# Fitting a minibinder to a helical face of a HEAT repeat protein

The surface this binder covers is a mostly helical patch on a HEAT repeat domain-containing protein from Planctomycetia. Leucine, valine, alanine and glycine make up its middle, with charged residues around the rim.

Target sequence: MWTPFPDQKKVAREQAAYGATADQRMKTLAAEAKAAKAGSPQQQTEFTRGLAGRVLEEHDPRVRARIVETAAEFDTPAAAAVCRGCLEDPEPRVRMTACAAWGERGGPEAVKMLSARYHADRDLDVRLRALRELGNLGDGAAIPVLARALEDPDPAVQYRAVAALKKVSGRDLGDDVNKWRAWAADPGSADEPWSIAEAFRTLF

Starting binder, 72 residues: MSPEEVLEILEKYVKDNKEEIKKYIKENDLDPSSESPKIVSPIFSKRFPESEEELRKRTRRLIIKFNLILAD

All structures and binding effects here come from computation, not measurement. Each mutant is made from the best design so far, which I call the parent sequence, and is compared with it.

## Helix 3 and the middle of the patch

The first mutant combines S33N and I64L. The binder's S33, in a loop, only grazes target R84, E109 and M113, while I64, in helix 3, rests against target L56, V82 and G85. The result is a loss of predicted affinity, and the mutant has no reliable placement on the target. Leucine's different branching may fit poorly, but either replacement could be responsible.

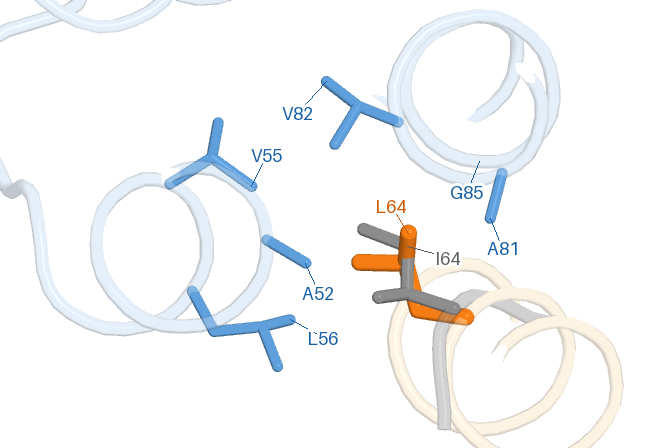
I64L near target L56, V82 and G85, with the old side chain gray, the new one orange and target residues blue. These views use one predicted model apiece and draw its polar contacts as dashes; the text goes by what most predictions agree on, which may be fewer bonds.

Next come R61V, N67R and L68F, all in helix 3. R61 touches target L56 and forms a salt bridge with E57, N67 touches target A81 and hydrogen-bonds to R84, and L68 lies against target A78. Following these replacements, the modelled complex is less stable. Its geometry is uncertain, though a new arginine beside target R84 could plausibly cause repulsion.

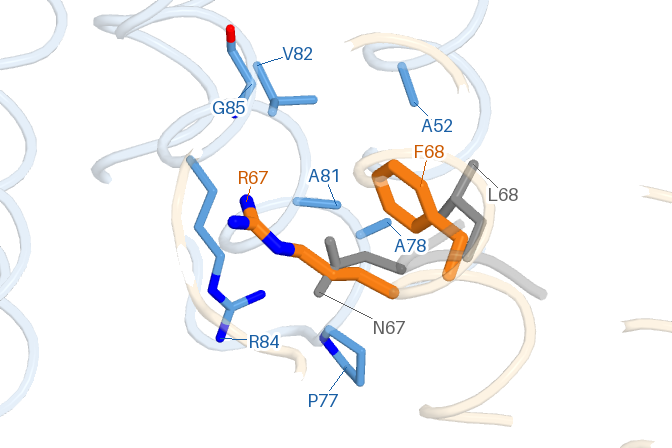
N67R and L68F overlaid on the parent's pose, near target A78, A81 and R84.

R61H with I64F changes the binder's partner for target E57 and its contact with target L56, V82 and G85. The pair reduces predicted affinity for the target, and no dependable binding mode emerges. Histidine is shorter than arginine and mostly uncharged, and phenylalanine may be too bulky here.

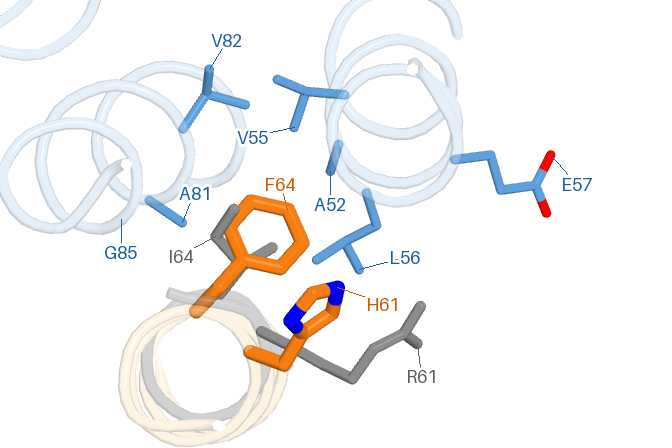
R61H and I64F beside target L56, E57, V82 and G85.

L68E alone replaces the leucine that touches target A78. Against the parent sequence, it is predicted to make a poorer binder. The new contacts cannot be assigned reliably, but the likely cost is pulling a carboxylate partly out of water to face a nonpolar surface.

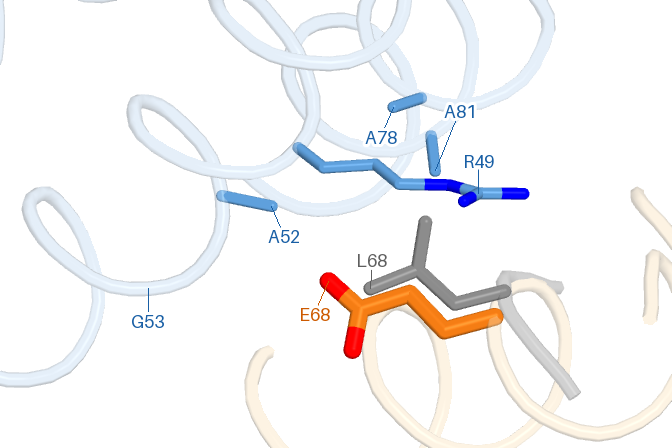
L68E near target R49, A52, A78 and A81.

L62I alters a helix 3 residue with no consistent target contact. With this replacement, predicted binding holds about steady. Isoleucine makes no lasting contact either, which probably explains the tolerance, although binder K65 loses touch with target L56. The starting design remains the parent sequence.

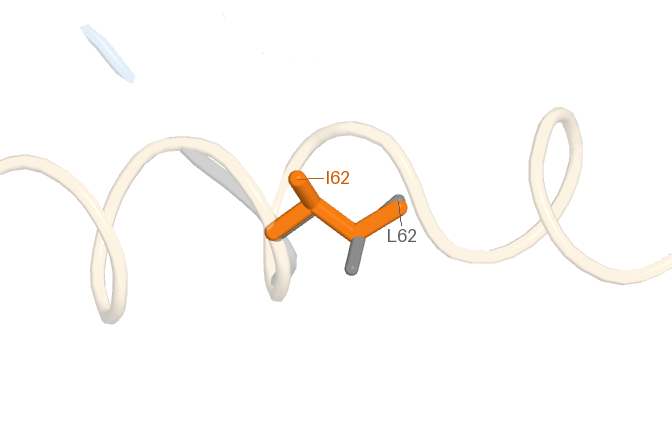
L62I, with no target residue close enough to be drawn.

## The binder's loop and helix 3 together

S34L and K65I change a loop serine that brushes target M113 and a helix 3 lysine that leans on target L56. Placed in the parent sequence, they shift predicted binding favorably, and both are carried forward. L34 now nestles against target K112 and M113, while I65 only skims L56. Binder R56 gains a salt bridge to target E88 and contacts with D89 and P90, and binder R61 loses its bridge to target E57. Leucine covering methionine and the hydrocarbon stem of lysine is a plausible explanation, but neither replacement is tested alone.

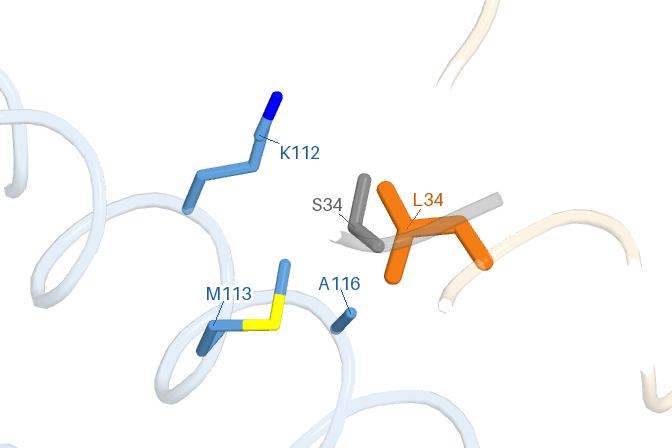
S34L near target K112, M113 and A116, with the old binder overlaid on the new pose.

The next mutant carries S33M, I64V and N67L. In the parent sequence, S33 touches target R84, I64 meets target L56, V82 and G85, and N67 contacts target A81 and R84, hydrogen-bonding to the latter. The mutant gains predicted affinity and becomes the parent sequence.

M33 reaches target A80, R84, W102 and M113, and its backbone hydrogen-bonds to R84, as does that of binder L34. V64 touches target A52 and L56, while L67 stays against target A81 and R84 without the hydrogen bond. Binder P37 also meets target R84, though binder D31 and R56 lose their salt bridges to target K112 and E88. Added nonpolar contact around that arginine may outweigh the lost polar pairs, with credit belonging to the three replacements as a set.

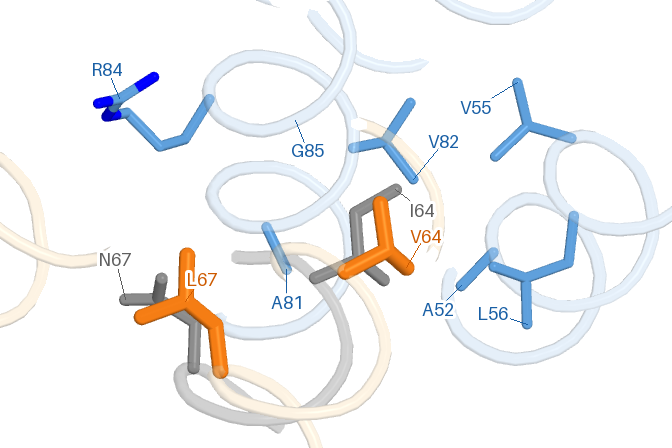
I64V and N67L facing target A52, L56, A81 and R84.

R60M replaces a helix 3 arginine that lies over target G85 and C86, forms a salt bridge with D89 and hydrogen-bonds to the V55 backbone, while sitting near target R64. Following R60M, the complex is predicted to be more stable, so it is kept. M60 fits against target V55, G85, C86 and D89. Binder P37 gains contact with target E88, and binder R61 hydrogen-bonds to the target's E58 backbone, though it now approaches target R64. Methionine probably fills the space without the cost of burying one positive charge near another. A salt bridge is not automatically worth keeping.

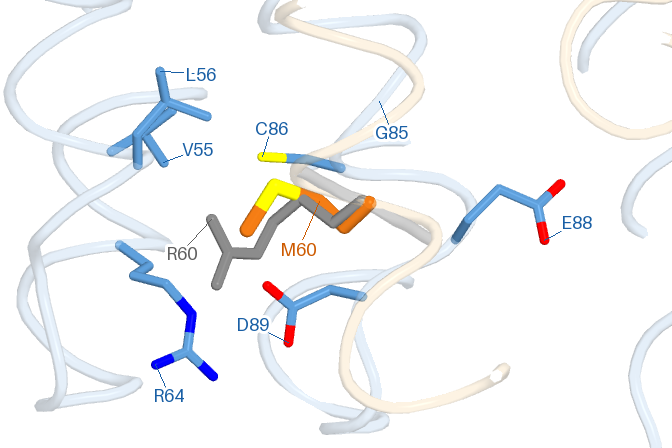
R60M among target V55, R64, G85, C86 and D89.

## Around target R84 and L56

M33L, P37K and A71S come together. M33 touches target R84 and M113, P37 in helix 2 touches target R84 and E88, and A71 in helix 3 hardly reaches target P77. These replacements sharply reduce predicted affinity, leaving no trustworthy placement. Losing proline's rigidity and adding a positive charge near target R84 could both contribute.

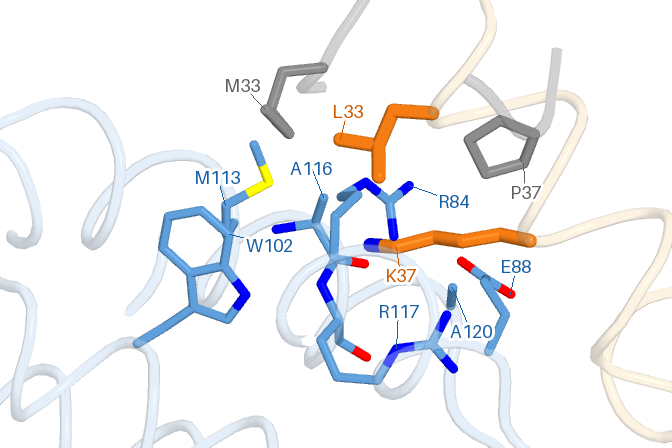
M33L and P37K overlaid on the parent's pose, near target R84, E88 and M113.

M33E and V64I replace that same methionine and the valine touching target L56. Against the parent sequence, this is predicted to be a much poorer binder. E33 keeps the backbone hydrogen bond to target R84, but loses methionine's packing and lies near the like-charged target E109. I64 reaches target V82 and G85 again, while binder M60 loses target V55. I suspect the glutamate, although its effect is not isolated.

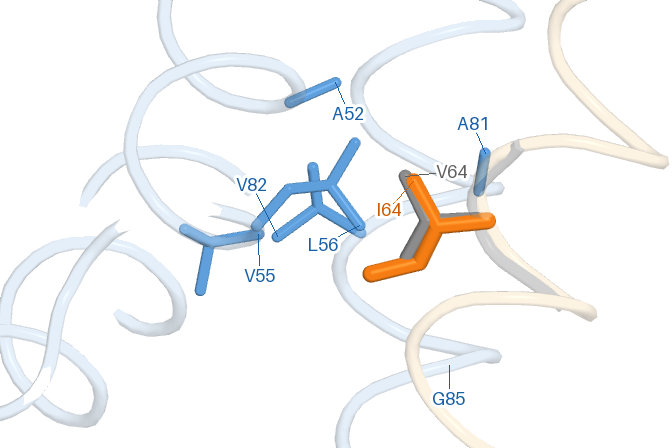
V64I beside target L56, V82 and G85.

R61I, I63F and L68V span helix 3. R61 touches target L56 and hydrogen-bonds to the L56 and E58 backbones, I63 covers target R84, G85 and E88, and L68 meets target A52, A78 and A81. With these replacements, predicted binding weakens greatly, and the binder's position becomes uncertain. Isoleucine cannot make arginine's side-chain hydrogen bonds, phenylalanine may crowd the target helix, and valine may fall short of the alanines.

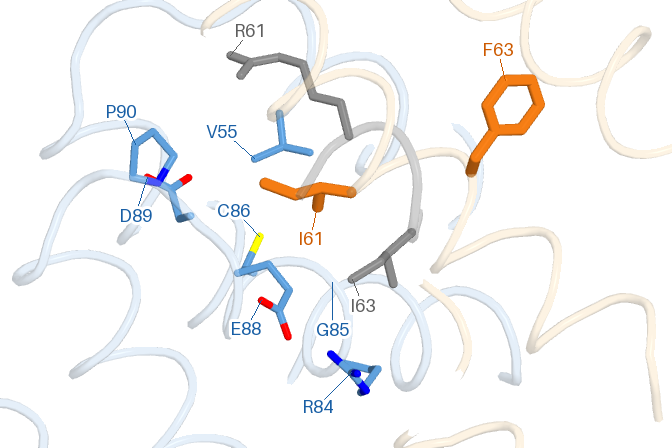
R61I and I63F with target V55, R84, G85 and E88.

P37Y and V64A change the proline against target R84 and E88 and the valine against target L56. In the parent sequence, they shift predicted binding very unfavorably. There is no reliable arrangement to inspect, but tyrosine could disturb the backbone next to the loop, and alanine could leave a gap.

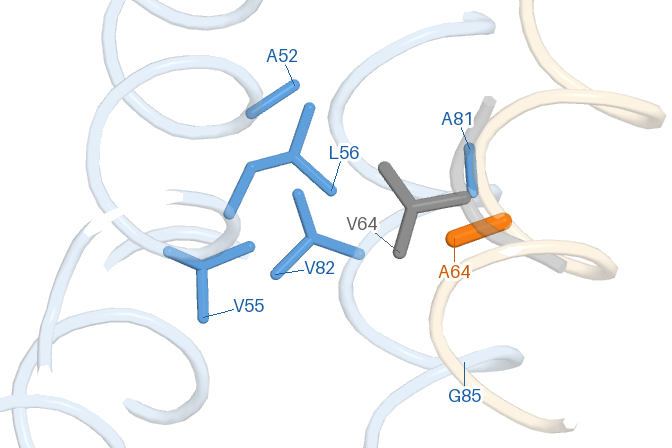
V64A overlaid on the parent's pose, near target A52, L56 and V82.

L34R and R61N replace the leucine against target K112 and M113 and the arginine bonded to the target's L56 and E58 backbones. The mutant shows a large loss of predicted affinity. R34 retains its backbone bond to target R84, but loses M113 and brings its charge close to K112. N61 still touches target L56 but makes neither hydrogen bond. Repulsion and lost contacts may add up.

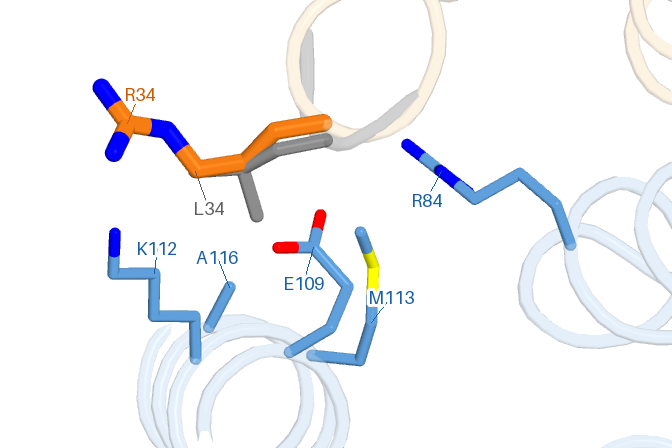
L34R near target R84, K112 and M113.

## Helix 3 and the edge at target E88 and D89

M60R, L67Q and L68K are tried together. M60 lies against target V55, G85, C86 and D89, L67 against target A81 and R84, and L68 against target A52, A78 and A81. Following these replacements, the computed complex is far less stable and has no well-defined geometry. Turning three nonpolar contacts polar probably makes this face costly to bury.

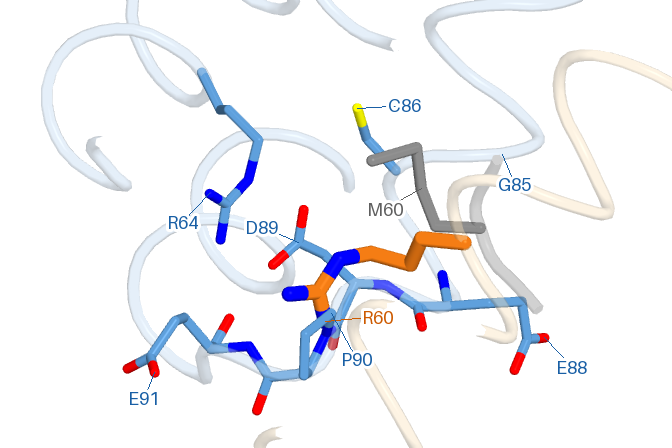
M60R overlaid on the parent's pose, near target R64, C86 and D89.

Another mutant pairs M60R with V64I, changing the same methionine and the valine on target L56. These replacements reduce predicted affinity. R60 recovers its bonds to target D89 and the V55 backbone, along with its closeness to target R64, and I64 regains target V82 and G85. Binder P37 loses target E88, and binder R61 loses its bond to target E58. The result fits the earlier preference for methionine at 60, so it says little about isoleucine alone. The parent sequence is still the one established by R60M.

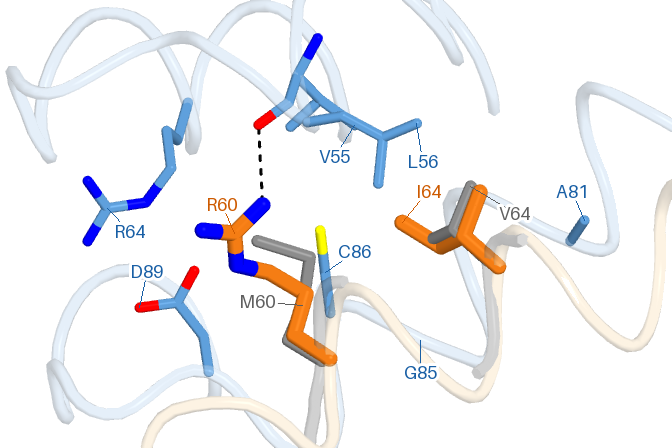
M60R and V64I among target V55, L56, R64, V82 and D89.

E35D and T59R change a loop residue without a persistent target contact and a helix 3 threonine touching target E88. Against the parent sequence, the pair is predicted to make a better binder, and both are kept. D35 also lacks a steady contact, whereas R59 stays against target E88 and adds a salt bridge. That charge pair is the likelier cause, though an effect of D35 on the loop cannot be excluded.

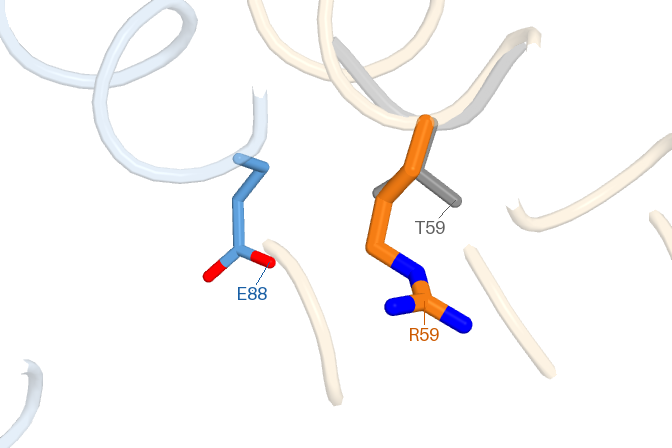
T59R beside target E88.

## The whole interface

The best design overall carries S33M, S34L, E35D, T59R, R60M, I64V, K65I and N67L. It is predicted to bind far better than the starting design, with a confidently modelled interface.

Final sequence: MSPEEVLEILEKYVKDNKEEIKKYIKENDLDPMLDSPKIVSPIFSKRFPESEEELRKRRMRLIVIFLLILAD

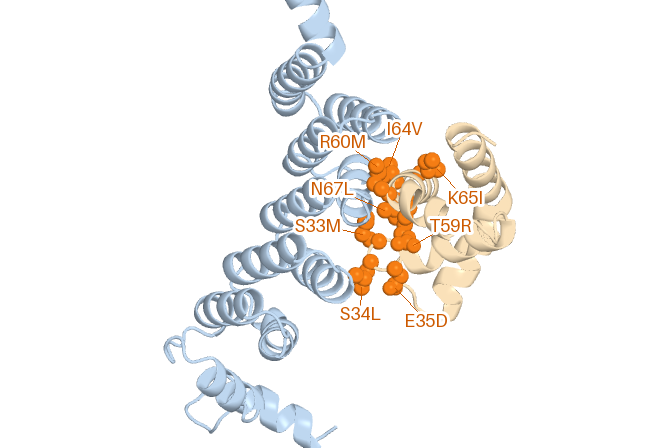
The final complex, with the target pale blue, the binder pale orange and side chains that differ from the start as orange spheres.

For this target, the predictions favor a nonpolar face on helix 3: M60 over target V55, G85 and C86, I63 and L67 along target R84, V64 and I65 at target L56, and L68 on the target's alanines. In the loop, they favor M33 and L34 against target M113, with both backbones bonded to target R84 and the binder's P37 close by. Arginine appears to suit the rim, where R59 pairs with target E88 and R61 reaches the target backbone.

They disfavor arginine at binder position 60 and glutamate at 68, the two preferences shown by single replacements. Combined mutants also argue, less directly, against charges at 33 and 34 near like charges on the target, aromatic bulk at 63 or 64, alanine at 64, and giving up the binder's P37 or R61.